The binder covers a surface of an archaeal 4Fe-4S binding protein (from a Nitrososphaerales archaeon) formed by an exposed strand edge, a neighbouring loop and the start of a helix. The second helix of the 63-residue minibinder lies across this surface, and its second strand pairs with the target's. All structures and binding effects are computed with a model rather than measured.

Target sequence: MKLKLNYSRENIGKPILSDIILRTGIPINILEAKIEPNTGEMLIDVPTEGERLKEFSSLLQRAGVTVKEITRTIEIDRGKCITCGACVSPCPVKALAQDENWDIIFYEEKCIGCGICVYTCPVNAIRML

Starting binder: GPLTEAEIESLLEELKENGEIEIDDPYEANFYVLYFLHHNIDFSIEVKKEPDSDRFRIKLLPQ

Folding the sequences together gives this model.
């Protein structure tokens, strides 16, 4: 499950995430982070779901970290796609690219489910799942 | 293994000098991110995992 974490002045600079990993035994994969003097944000992948994910998220929230689950993704209909590349530059996380054969490459791990590419596609080849 | 104080200081010097660094070991990258998150840094960074690889890029952001 992908989680978006936001740290505030009150909780940045504390070992919150490390303590929760140690307590729960749940490892994380860091995908992105932006760390500033008084704020932080992270995109992580937590390889669990259900009650264990709820426990992990609840421990973060009780420590004052904002937690948002990223549950939406896209699908590309390759039969409709015309390889125009219109979806590439508008993607705020660069989850879409064109390879040397002009084919559209989708990096699902980067996708945040914003839906900009759905609106951008001139042939409606992209749908939200 | 865990990183030493000297290794962290060396990485910070390289980051400040070059504006960015690449890290091929995901455990090392995680350690740096957690280190910066848990310490009160006075600069701003962005960390991104490369798609379909274990490589990470740490970029120093403008003030």

Each variant carries several binder replacements and is compared with the template, the best design up to that point.

## Variant 1

N30I+V33R+F43L+K48H replaces two helix residues touching target Ile30, a peripheral phenylalanine and a lysine against target Glu32. In complex with the target, this variant is predicted to be strongly affinity-reducing. It yields no reliable complex, so its contacts are unknown. Burying a long, charged arginine beside target Ile30 is one possible cost.

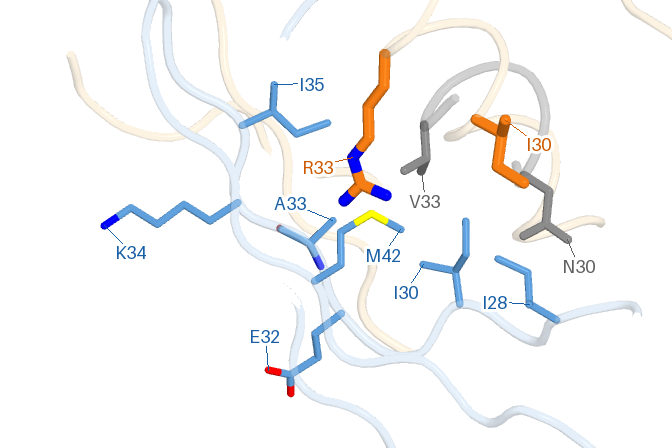
V33R and N30I overlaid on the template's pose near target Ile30 and Ile35, with old side chains gray, new ones orange and target residues blue. The close-ups each come from a single predicted structure, whose polar contacts are dashed; the text follows the consensus of the predictions, so the two can differ.

## Variant 2

L37A+D42L+E46M replaces two marginal acidic residues and binder Leu37, which contacts target Tyr7, Ile12 and Met42 and hydrogen-bonds to Gly13 through the backbone. Following these replacements, predicted binding is greatly reduced. The model cannot place the binder with confidence. Alanine probably leaves the hydrophobic patch underfilled.

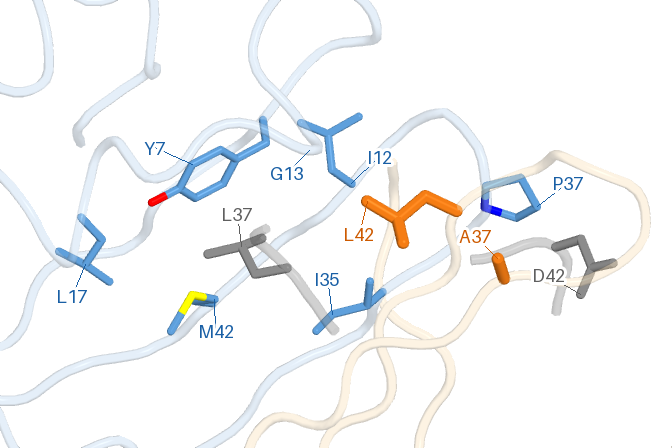
L37A and D42L overlaid on the template's pose near target Tyr7, Ile12, Pro37 and Met42.

## Variant 3

In H38E+N40G+I41P+D52Y, the outgoing histidine touches target Lys14, Pro15 and Ser18, and the isoleucine touches target Ile35; the other two contribute little contact. In silico, this combination should raise affinity, and it becomes the template.

Binder Glu38 hydrogen-bonds to the target's Ser18 side chain and to the backbone of Leu17 and Ser18. A carboxylate suits this spot because a helix's first turn exposes unpaired amide NH groups. Binder Pro41 meets target Ile12, Tyr52 reaches target Tyr107, and Asn30 gains hydrogen bonds to the target backbone. Helix capping is a plausible reason for the gain, although no replacement is isolated.

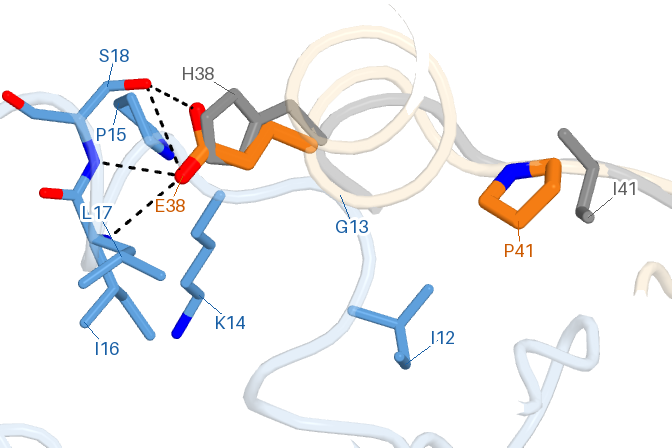
H38E and I41P beside target Ile12, Lys14, Pro15, Leu17 and Ser18.

## Variant 4

L37F+E38L+V47L changes the leucine now touching target Tyr7 and Ile35, the capping glutamate and a strand valine against target Ala33. The variant is modelled as affinity-reducing. Binder Phe37 touches more target residues, but Leu38 cannot cap the helix, and binder Lys49 loses its backbone bond to target Leu31. Extra nonpolar contact apparently fails to offset the missing hydrogen bonds.

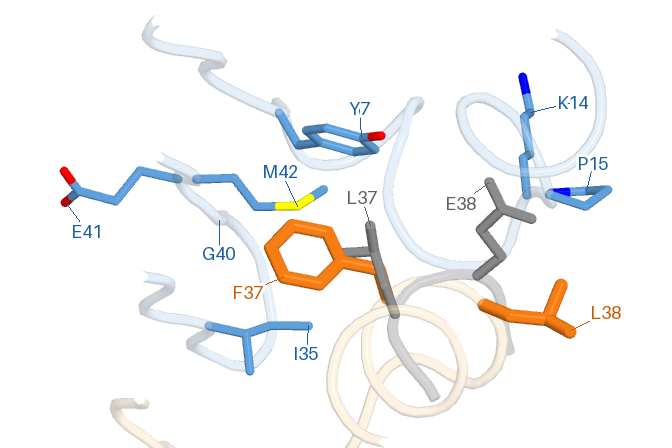
L37F and E38L with target Tyr7, Lys14, Pro15, Ile35 and Met42.

## Variant 5

E38K+D42S+V47A alters the cap, an aspartate that grazes target Pro37 and the valine against target Ala33. Binding is predicted to weaken. Binder Lys38 forms a backbone bond with target Lys14 but loses the cap, and a positive charge is poorly suited to the start of a helix. Binder Ala47 keeps its strand pairing but loses side-chain contact, which may add to the cost.

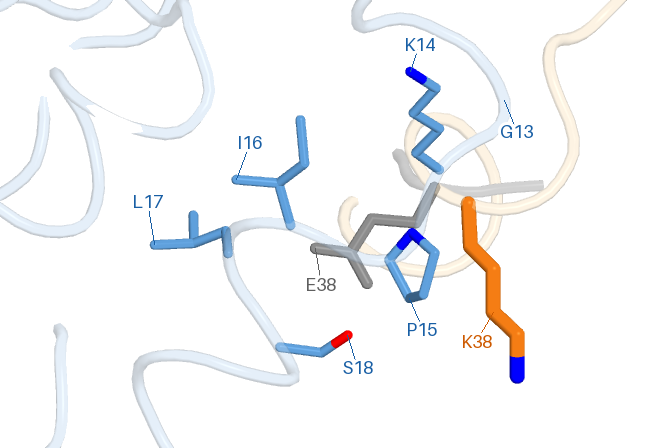
E38K near target Lys14, Pro15, Leu17 and Ser18.

## Variant 6

P41N+I45R+E46Y+L61D replaces the proline against target Ile12, the isoleucine backbone-paired with target Ile35, a peripheral glutamate and the leucine against target Lys34. In silico, it should lower affinity sharply. Binder Tyr46 hydrogen-bonds to target Glu32, and Asp61 forms a salt bridge with target Lys34. However, the Ile12 contact and the backbone bond to target Leu31 disappear. Exposed polar pairs probably compensate poorly for lost packing and strand pairing.

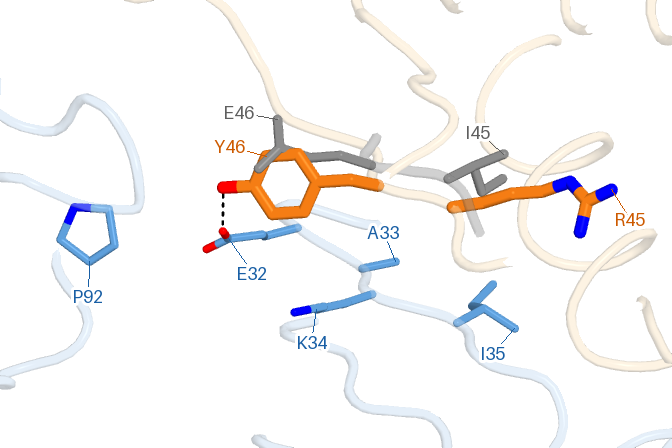
E46Y and I45R along target Glu32, Ala33, Lys34 and Ile35.

## Variant 7

L37F+P51D+L61F changes binder residues touching target Tyr7 and Ile35, Tyr107, and Lys34, respectively. The computed effect is affinity-reducing. Binder Asp51 forms a salt bridge with target Lys110, and Phe61 keeps the Lys34 contact. Binder Phe37 again spreads over more surface, while the retained Glu38 loses its bond to target Leu17. The larger ring may shift the binder helix enough to loosen the cap.

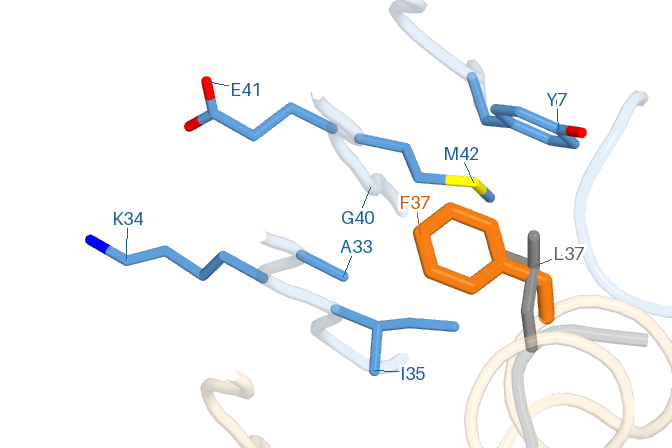
L37F among target Tyr7, Ile35, Gly40, Glu41 and Met42.

## Variant 8

V33I+I45K+E46K+K49F replaces the valine against target Ile30 and three strand residues, two of them backbone-paired with target Ile35 and Leu31. Following these changes, modelled binding is greatly reduced. No dependable complex emerges, so the cause is uncertain. Two new lysines near target Lys34 could disfavor strand pairing.

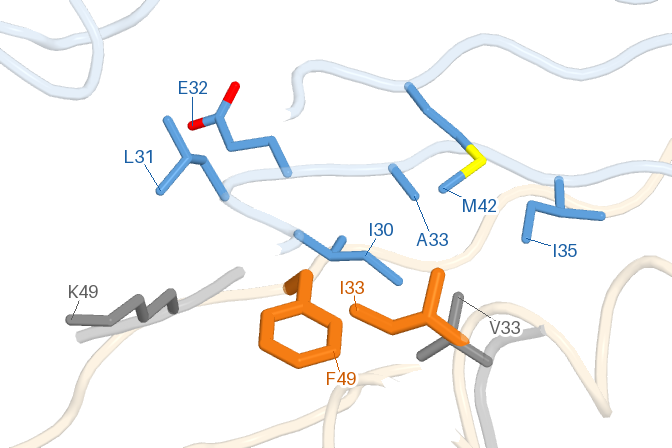
K49F and V33I overlaid on the template's pose near target Ile30, Leu31 and Ala33.

## Variant 9

E5M+Y32F+V33T changes two helix residues with no persistent target contact and the valine against target Ile30. In silico, it should raise affinity, and it becomes the template. Binder Thr33, similar in shape to valine, keeps the Ile30 contact, while Met5 and Phe32 stay off the target. The contacts do not explain the gain.

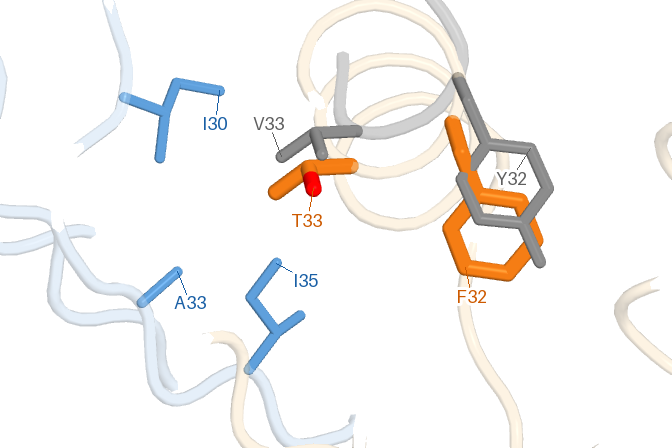
V33T and Y32F with target Ile30, Ala33 and Ile35.

## Variant 10

E38L+I45V+L61D alters the cap, the isoleucine paired with target Ile35 and the leucine against target Lys34. This variant is predicted to be strongly affinity-reducing. Binder Val45 preserves the pairing, but Leu38 touches only target Pro15. Binder Asp61 forms a salt bridge with target Lys34 while lying close to target Glu36. Loss of the cap and repulsion between the two acids are both plausible costs.

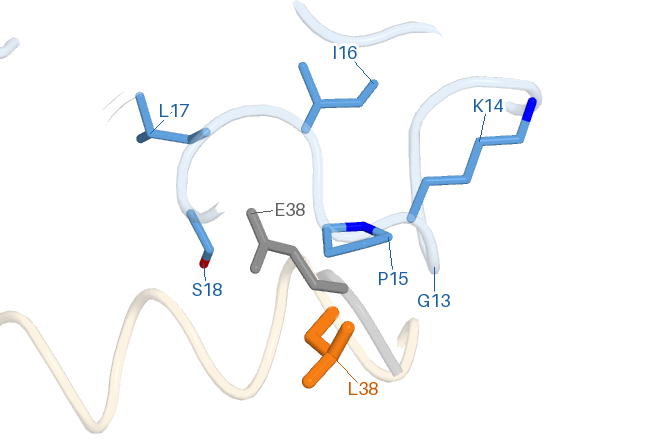
E38L beside target Pro15, Leu17 and Ser18.

## Variant 11

E38H+P41Q+D42P+K49Y restores the original histidine in place of the cap and replaces binder residues at target Ile12, Pro37 and Leu31. Predicted binding falls steeply. Binder His38 hydrogen-bonds to target Ser18 but not to the helix backbone, suggesting that the side-chain bond alone is insufficient. Target Ile12, Leu31 and Ile30 also lose side-chain contacts with binder positions 41, 49 and 56.

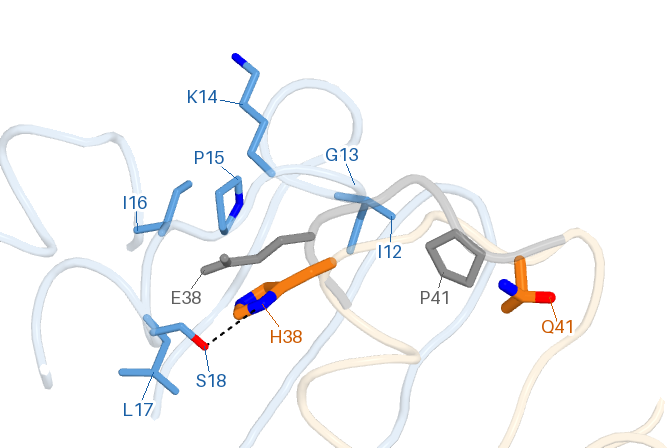
E38H and P41Q near target Ile12, Pro15 and Ser18.

## Variant 12

L34D+L37V+E38R changes the leucine against target Leu17, the leucine against target Tyr7 and Ile35, and the cap. In silico, it should lower affinity substantially. Binder Val37 still reaches the hydrophobic patch, but Asp34 trades the Leu17 contact for a hydrogen bond to target Ser18, and Arg38 touches only target Pro15. The start of the target helix thus loses both nonpolar cover and its cap, which likely explains the drop.

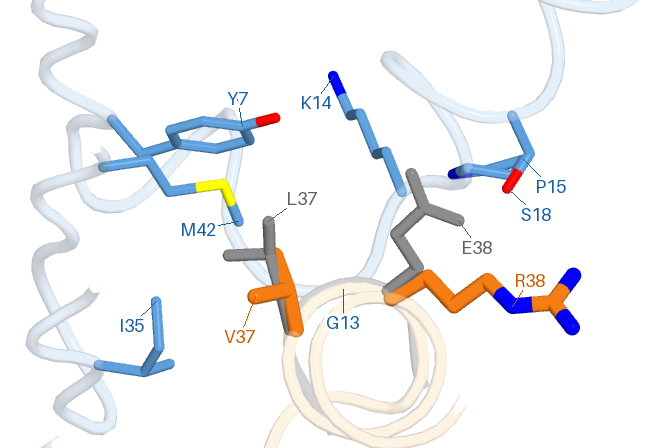
L37V and E38R with target Tyr7, Pro15, Ser18, Ile35 and Met42.

## Variant 13

L34V+F36L+E38D shortens the binder side chains at target Leu17, Ile35 and the helix start. The variant is modelled as affinity-reducing. Binder Asp38 keeps the charge and the bond to target Ser18, but seems too short to reach the backbone amides. Binder Val34 shifts from target Leu17 to Ser18, and Leu36 only grazes target Ile35, so looser packing may contribute.

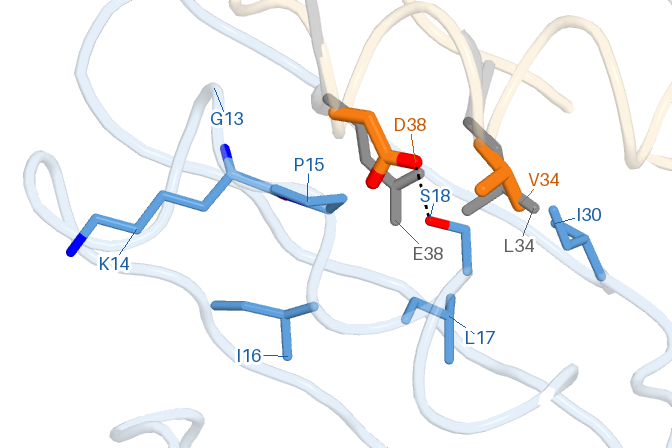
E38D and L34V near target Lys14, Leu17, Ser18 and Ile30.

## Variant 14

E46R+Y52H+F56H+L61M replaces a peripheral glutamate, the tyrosine touching target Ala97 and Tyr107, the phenylalanine against target Ile30 and the leucine against target Lys34. Predicted binding is essentially unaltered, and the template is retained. Binder His52 still meets target Tyr107, His56 hydrogen-bonds to the target's Ile30 backbone, and Met61 leaves the interface. These outer positions appear tolerant.

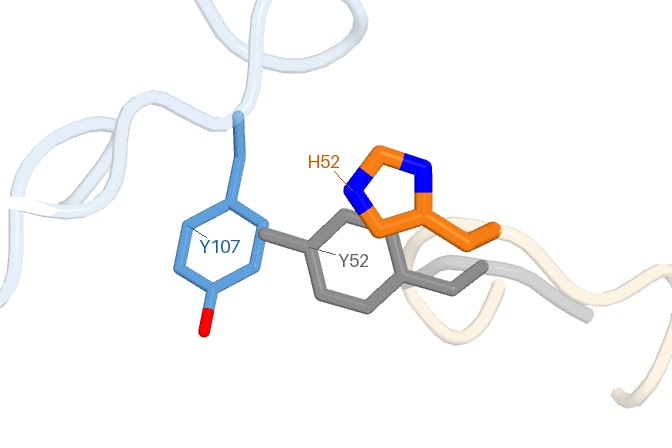
Y52H beside target Tyr107, with the template overlaid on the new pose.

## Variant 15

E38M+E46R+P51I changes the cap, the peripheral glutamate and a loop proline now against target Lys94. In silico, it should lower affinity. Binder Met38 touches only target Pro15, while Ile51 moves to target Lys110. Because E46R also occurs in the neutral variant 14, the lost cap is a likelier cause, though P51I may contribute.

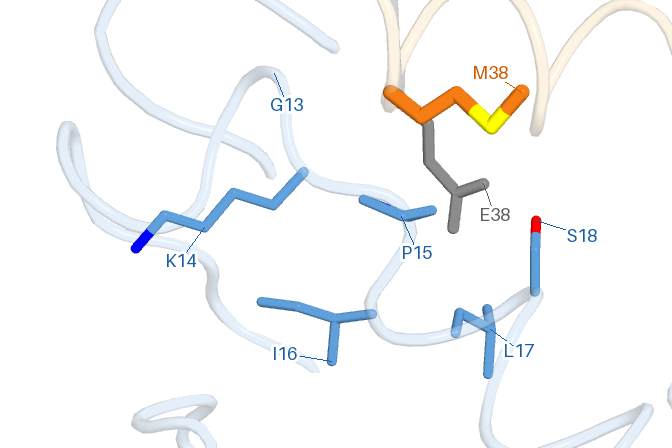
E38M near target Pro15, Leu17 and Ser18.

## Variant 16

E9R+D24G+H39N+Y52R alters two residues away from the target, a histidine that grazes target Gly13 and the tyrosine at target Ala97 and Tyr107. The computed effect is about affinity-neutral, and the template is retained. Binder Arg52 contacts target Lys94 and hydrogen-bonds to it through its own backbone, perhaps offsetting the lost aromatic contact.

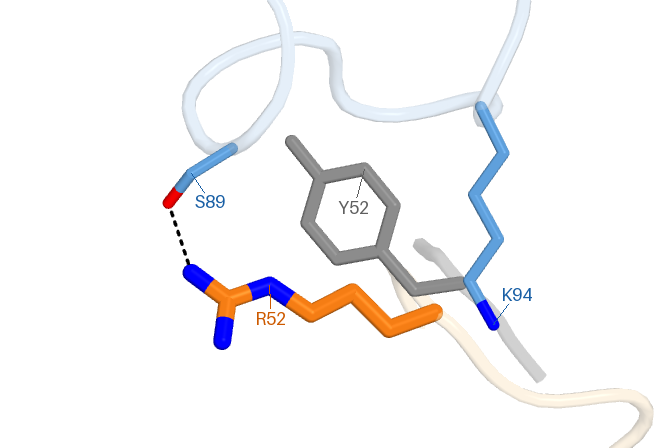
Y52R near target Ser89 and Lys94, with the template overlaid on the new pose.

## Variant 17

D42Y+S44V+V47R replaces the aspartate near target Pro37, the serine against target Glu36 and the valine against target Ala33. Following these changes, predicted binding is greatly reduced. Binder Arg47 reaches across to hydrogen-bond with the target's Ile30 backbone, while binder Lys49 loses target Leu31 and Phe56 loses target Ile30. The long side chain probably wedges open this end of the strand pair.

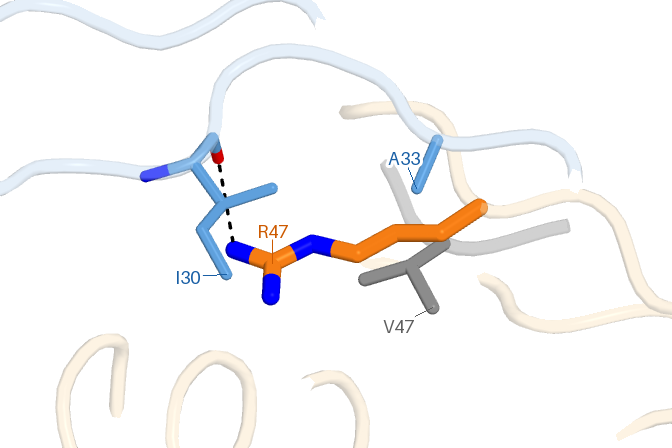
V47R with target Ile30 and Ala33.

## Variant 18

L37F+K49L+P51A+Y52L changes binder residues touching target Tyr7 and Ile35, Leu31, Lys94, and Ala97 and Tyr107, respectively. In silico, it should lower affinity sharply. As in variant 7, binder Phe37 gains contacts while Glu38 loses its bond to target Leu17. Binder Leu49 keeps only its backbone bond, Ala51 makes little contact and Leu52 moves to target Ser89. Several small losses probably add up.

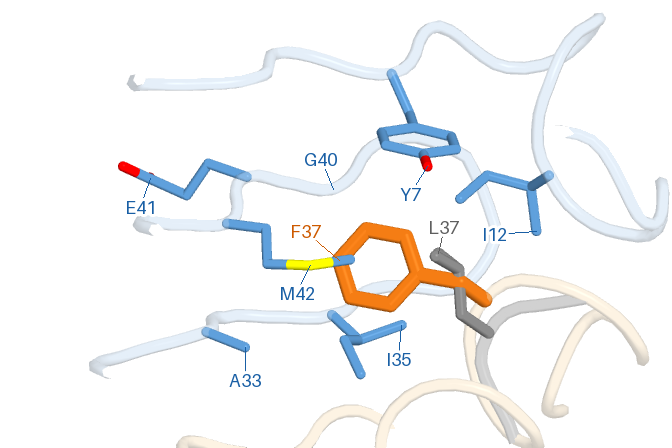
L37F among target Tyr7, Ala33, Ile35 and Met42.

## Final design and target preferences

Variant 9 is the best design overall. It carries H38E+N40G+I41P+D52Y and E5M+Y32F+V33T, has a confidently modelled interface and is predicted to bind more strongly than the starting binder.

Final binder: GPLTMAEIESLLEELKENGEIEIDDPYEANFFTLYFLEHGPDFSIEVKKEPYSDRFRIKLLPQ

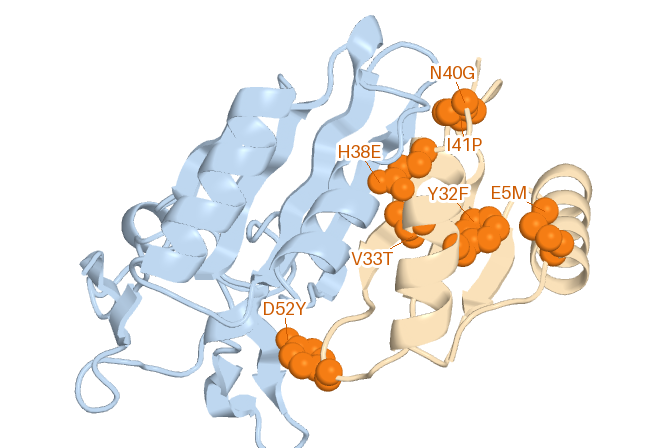
The final complex, with the target pale blue, the binder pale orange and side chains that differ from the start shown as orange spheres.

The predictions favor three features, all inferred from combined replacements. The first is glutamate at binder position 38, capping the target helix at Leu17 and Ser18. Every variant that removes it fares worse, whether the substitute is nonpolar, basic, histidine or the shorter aspartate.

The second is closely fitted, mostly nonpolar packing: binder Leu37 against target Tyr7 and Ile35, Leu34 against Leu17, Phe36 against Ile35, Pro41 against Ile12, and a compact Thr33 beside Asn30 at target Ile30. Variants with either a larger or a smaller residue at binder position 37 are disfavored, even when contacts increase.

The third is intact backbone pairing of binder Ile45, Val47 and Lys49 with target Ile35, Ala33 and Leu31, with valine the preferred side chain at 47.

Binder positions 46, 52, 56 and 61 accept some change. The predictions argue against long basic residues at binder positions 33, 45 and 47, against aspartate at 34 or 61, and against trading the cap or strand pairing for exposed salt bridges.